# Designing a nanobody against a thiol peroxidase

The target was a thiol peroxidase from Gammaproteobacteria.

Target sequence: MAVFTFNGNQYNTNGELPAIGTQTPKFVLTHSDLSNARLSDYAGKKVILNIFHTLDIPLCPDFEQKFHKAFEYRKDAIVLVITNDLPFAHRHLCCADVCDHVITLSMMKNRKFARDYGVLIEDGPLKGLMARSIVVVDEVGKVIFKQQVPDIVREPDYAEVLDALKD

Starting nanobody, numbered sequentially along the chain: QVQLQESGGGLVQPGGSLRLSCAASGRNFSNYLMSWFRQAPGKEREFVAVAGPRDGGTFYADSVQGRFTVSRDDAKNTVYLQMNSLKPEDTAVYYCAIIDPKYPGSEIDYWGQGTQVTVSA

All structures here were computed, and every binding outcome was judged from those models rather than measured.

## The CDR loops around target D33, L34 and F88

The first variant combined L33->F in CDR1 with G105->R in CDR3. The binder's L33 had packed against target D33, L34 and F88, while G105 only grazed target F88, H90 and R91. Predicted affinity decreased, and the starting design remained the running best. The variant could not be placed on the target with confidence. A ring may have crowded the leucine's site, or the arginine may have been repelled by target R91.

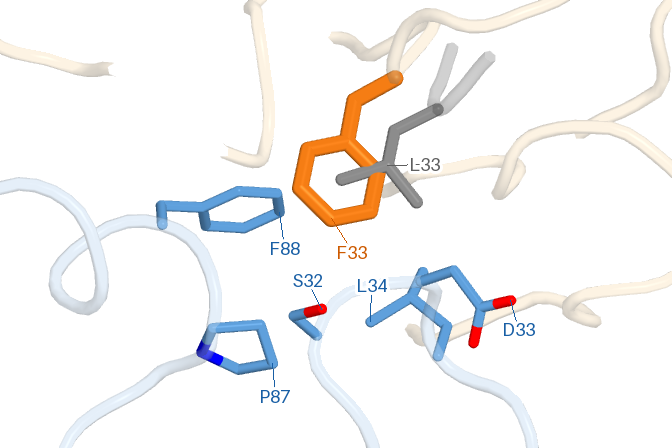
The L33->F mutation near target D33, L34 and F88, with the old side chain in gray, the new one in orange and target residues in blue. Here and below, any dashes link polar atoms that lie close in one sampled model; some don't hold up in repeat predictions, and the text doesn't count them.

Two CDR2 mutations followed, G52->R and D55->T. G52 had lain at the edge of target D33 and L34, and D55 had made no lasting contact. The pair came out behind in the prediction, with no reliable binding geometry. Arginine may have needed more room than the glycine site offered, although the threonine could also have disturbed the loop.

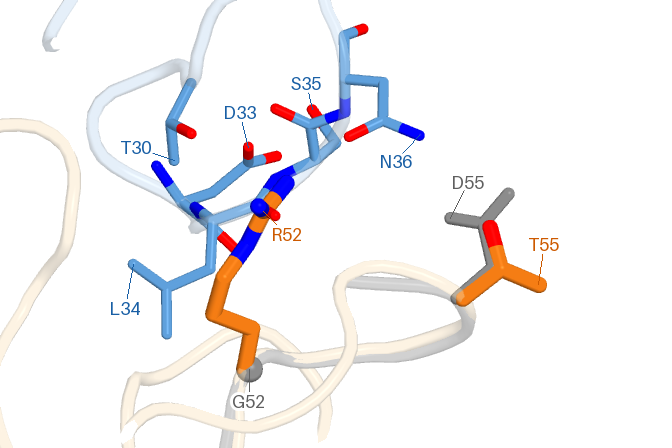
G52->R and D55->T near target D33, L34 and S35, with the variant laid onto the earlier pose.

V50->I was paired with G56->I. The binder's V50 had rested on target L34 and F88, and G56 had lightly touched target D33, L34 and S35. Again predicted affinity decreased. The model settled on no convincing complex, perhaps because one or both branched side chains were too bulky.

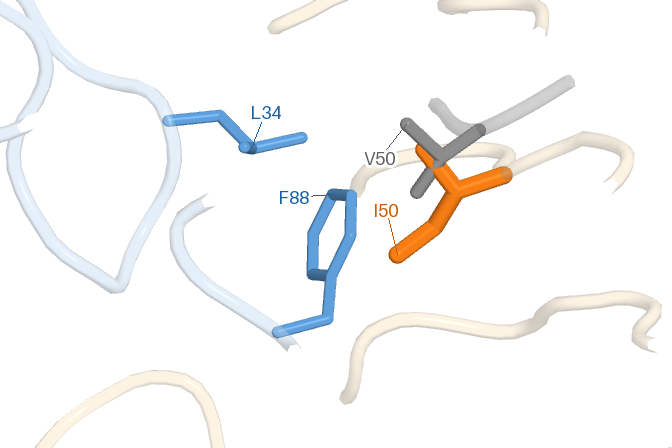
V50->I beside target L34 and F88.

The next variant carried G56->N and P104->S, replacing that same glycine and a CDR3 proline that had packed on target S32. It came out far ahead in the prediction and became the running best. N56 hydrogen-bonded to the backbone of target D33, packed on L34 and S35, and used its own backbone to bond with target K109. S104 had no steady partner. The pose also shifted, so that binder Y103 packed on target H90 and R91 and binder D109 formed a salt bridge with R91. Asparagine's amide plausibly suited the exposed backbone, while losing the proline may have freed CDR3. This comparison could not divide the credit.

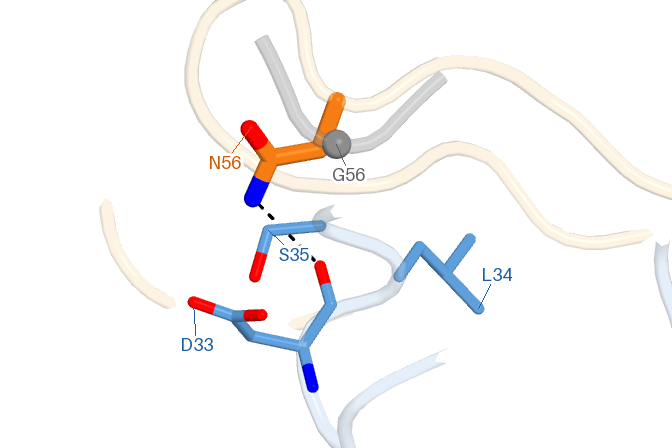
G56->N beside target D33, L34 and S35.

## CDR2 and its CDR3 partners

With N56 and S104 carried forward, G57->A added a methyl group to a residue that had only brushed target L34. Predicted affinity decreased sharply. A57 did pack on L34, but neighboring N56 lost its bond to the target D33 backbone and its packing on L34 and S35. Glycine probably allowed a loop shape that held the asparagine in place.

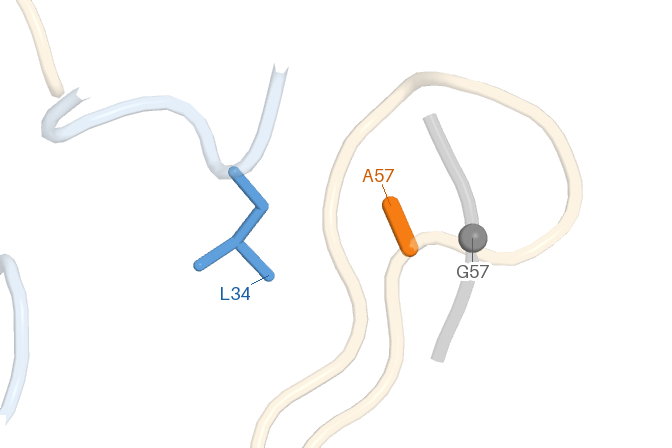
G57->A next to target L34.

N56->G, which removed the asparagine lying along target D33, L34 and S35, was combined with I99->Q, at a binder residue that had packed on target F88. This variant fell far behind in the prediction and had no dependable pose. It both gave up a hydrogen-bonding side chain and put a polar group against an aromatic ring, and either could have contributed.

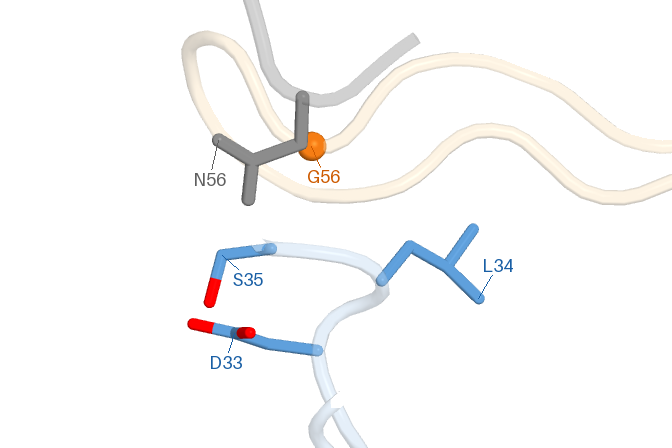
N56->G near target D33, L34 and S35.

R54->Y and Y103->E altered both loops at once. The binder's R54 had formed a salt bridge with target D33, while Y103 had packed on target H90 and R91 and bonded to the R91 backbone. The result was a decrease in predicted affinity. Y54 found no stable contact, and E103 hardly reached R91 despite its complementary charge. The lost interactions at either site could explain the decline.

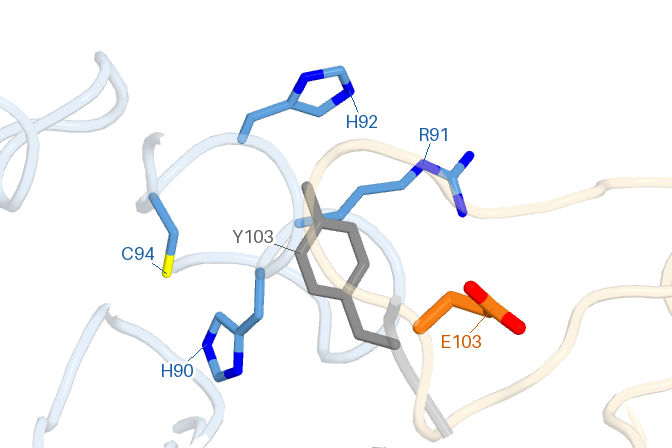
Y103->E near target H90, R91 and H92.

F59->L trimmed a CDR2 side chain that, in the shifted pose, had packed on target L86 and M108. The leucine variant came out ahead in the prediction and became the running best. L59 kept the M108 contact and packed on target P87 and K109 in place of L86. A smaller, more flexible hydrophobic group apparently fitted this patch better than a flat ring.

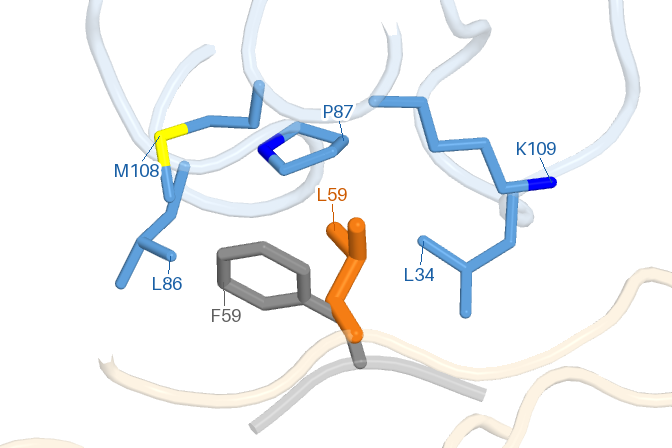
F59->L among target L86, P87, M108 and K109.

On the L59 background, V50->Y replaced the valine that sat against target L34 and F88. Predicted affinity decreased greatly, and no trustworthy pose emerged. Tyrosine was probably too large for the space, a reading consistent with the earlier variant containing I50.

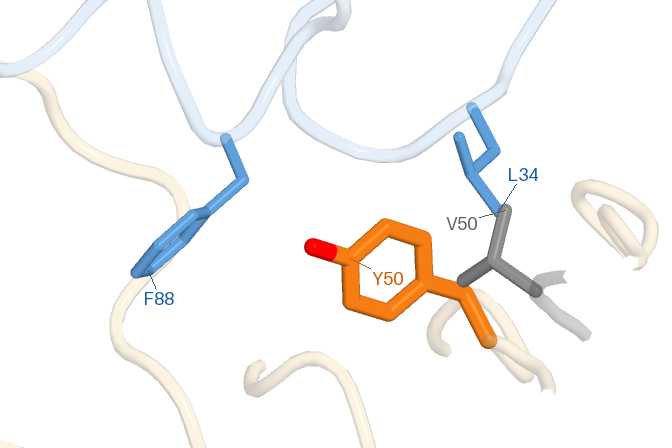
V50->Y beside target L34 and F88.

G52->Y came together with P53->G. The glycine had skimmed target D33 and L34, and the proline had packed on D33. The prediction put this variant far behind, without a confident placement. Tyrosine may have collided with the target, or the loop may have loosened without its proline.

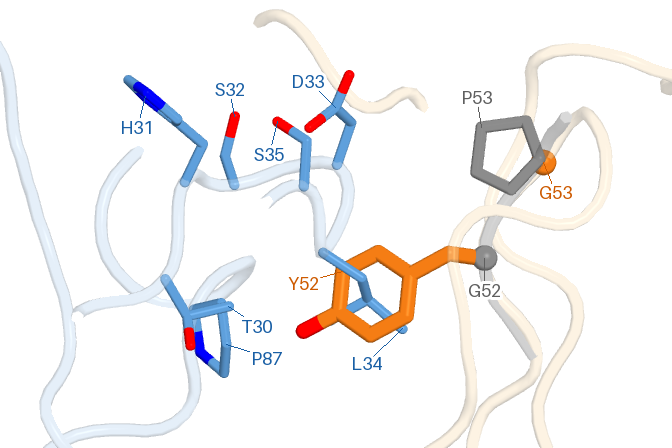
G52->Y and P53->G near target S32, D33 and L34, with the variant laid onto the earlier pose.

## The contacts around target R91

L59->W and D109->E enlarged two binder side chains. L59 had packed on target P87, M108 and K109, and D109 had paired with target R91. A large decrease in predicted affinity followed. E109 kept the salt bridge, but W59 lacked the P87 contact, and N56 lost its backbone bond to target K109. Tryptophan may have displaced CDR2, which would agree with leucine's advantage over phenylalanine, though the longer acid could not be cleared of blame.

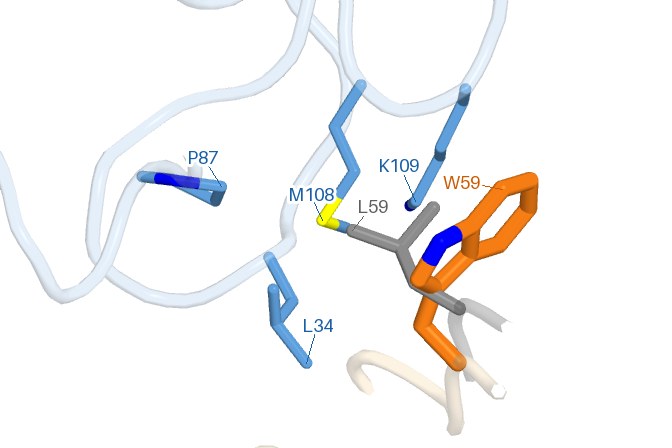
L59->W near target P87, M108 and K109.

D109->S, made alone, removed the binder's charged partner for target R91. It came out far behind in the prediction. Serine, short and neutral, made no persistent contact, which suggested that the salt bridge was an important anchor.

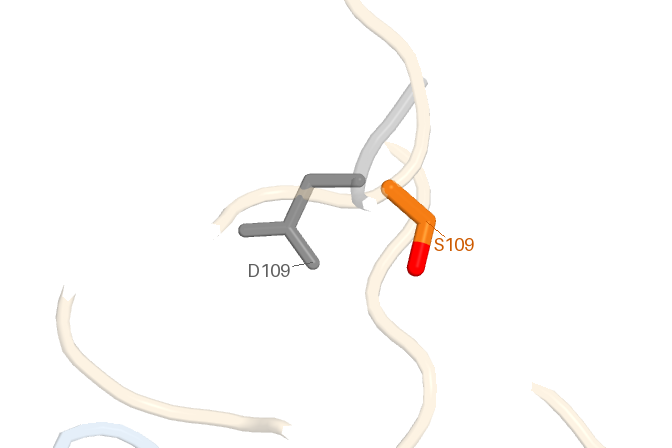
D109->S, with the old binder laid onto the new pose and no target residue near enough to be drawn.

Y103->Q exchanged the CDR3 ring that had packed on target R91 for an amide. Predicted affinity increased, making this the running best. Q103 hydrogen-bonded to the backbones of target C99, V102 and T104, and also to the T104 side chain. A flexible amide can both donate and accept hydrogen bonds, which probably suited these backbone groups. The glutamate tried earlier could only have accepted them.

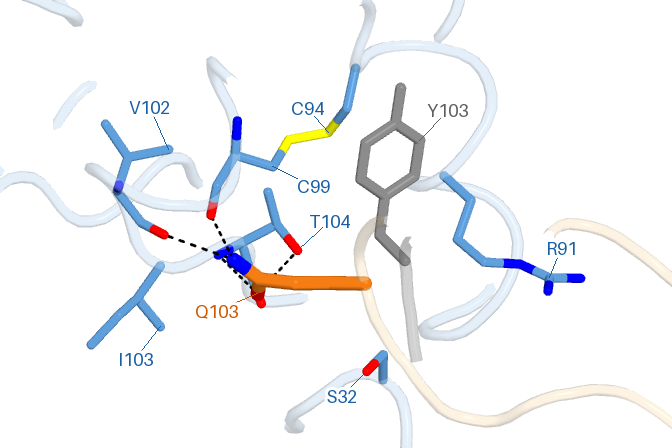
Y103->Q among target R91, C99, V102 and T104.

## The polar contacts of CDR2 and CDR3

With Q103 retained, T58->M changed a binder residue that had made only glancing contact with target L34 and K109. The variant came out behind in the prediction. Methionine still merely brushed L34, and the contacts offered no clear explanation.

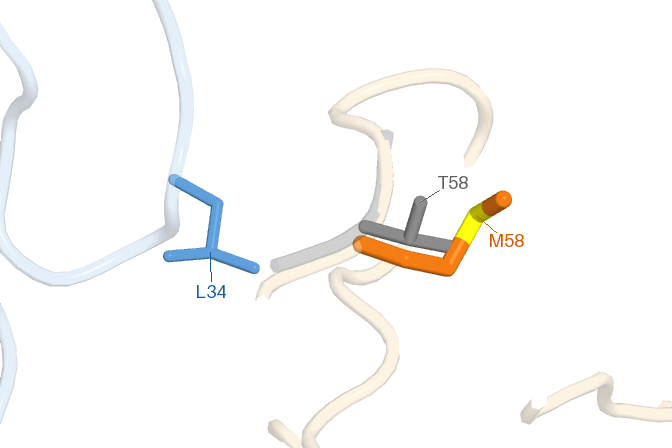
T58->M near target L34.

N56->G was then tested alone. In the running best, N56 had bonded to both the backbone and side chain of target D33 and packed on L34 and S35. Its removal decreased predicted affinity. Glycine scarcely touched D33, supporting a contribution from the asparagine itself.

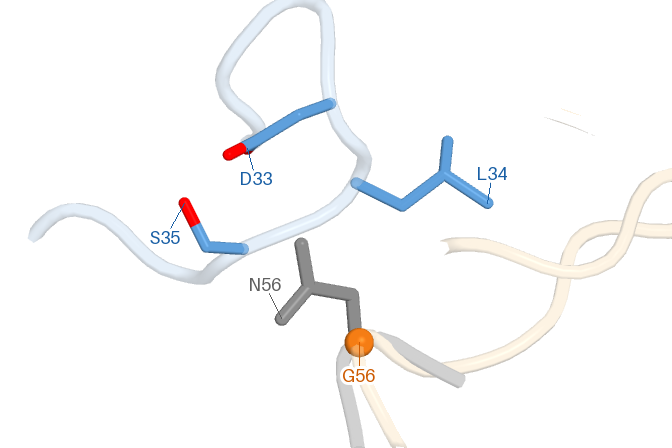
N56->G beside target D33, L34 and S35.

D100->E lengthened a binder residue whose backbone had hydrogen-bonded to target R91. Although the charge was unchanged, the variant finished far behind in the prediction, and its pose was uncertain. A backbone contact did not explain such sensitivity to the side chain, but the aspartate may have helped shape CDR3.

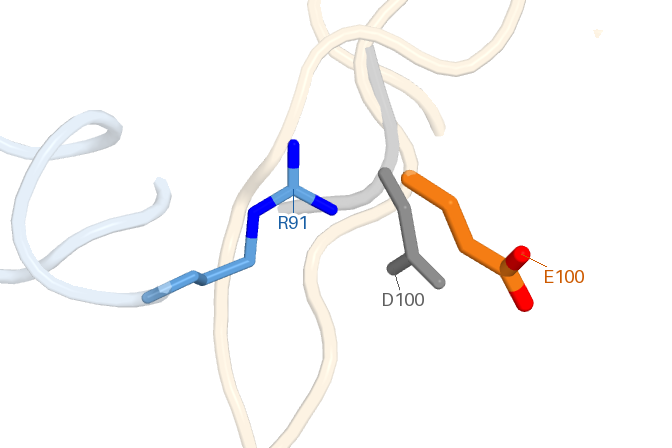
D100->E near target R91, with the variant laid onto the earlier pose.

R54->K was combined with Q103->G. The binder's R54 had paired with target D33, and Q103 had bonded to target C99, V102 and T104. Predicted affinity decreased steeply, and no credible complex was modelled. Glycine could not supply the amide's bonds, and lysine may have been a poorer partner for D33, but their effects were not separated.

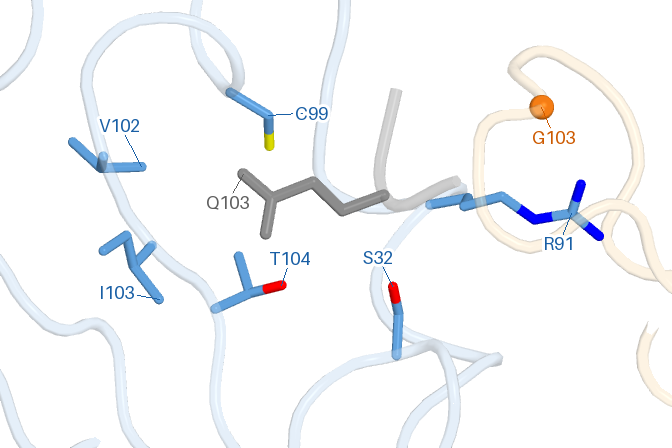
Q103->G near target C99, V102 and T104, with the variant laid onto the earlier pose.

## What the target favors

The best design overall carried G56->N, F59->L, Y103->Q and P104->S. It came out far ahead of the starting design in the prediction, with a confidently modelled interface.

Final sequence: QVQLQESGGGLVQPGGSLRLSCAASGRNFSNYLMSWFRQAPGKEREFVAVAGPRDNGTLYADSVQGRFTVSRDDAKNTVYLQMNSLKPEDTAVYYCAIIDPKQSGSEIDYWGQGTQVTVSA

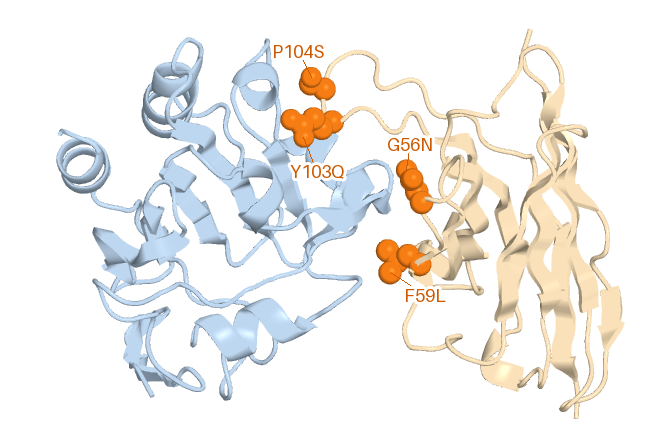
The final complex, with the target in pale blue, the binder in pale orange and the side chains that differ from the start as orange spheres.

The predictions favored a close-fitting hydrophobic center. Binder L33, F37, F47, V50 and I99 gathered on target F88, with L33 and V50 also covering target L34. Position 50 did best with compact valine, and position 59 with leucine against target P87, M108 and K109.

Around that center, the models favored precisely placed polar groups. Binder N56 bonded to target D33, and binder Q103 to the backbone of target C99, V102 and T104. Salt bridges joined binder R54 to target D33 and binder D109 to target R91, the latter supported by a single mutation. The backbones of binder D100 and S106 also held R91, the backbone of binder P101 bonded to target S32, and binder S104 bonded to target D100.

The predictions argued against large aromatics at binder positions 50 and 59, removing the side chain at 56 or the charge at 109, and replacing T58 with methionine. Even the small changes G57->A and D100->E were heavily disfavored, probably because these binder residues set the loop shapes on which the other contacts depended.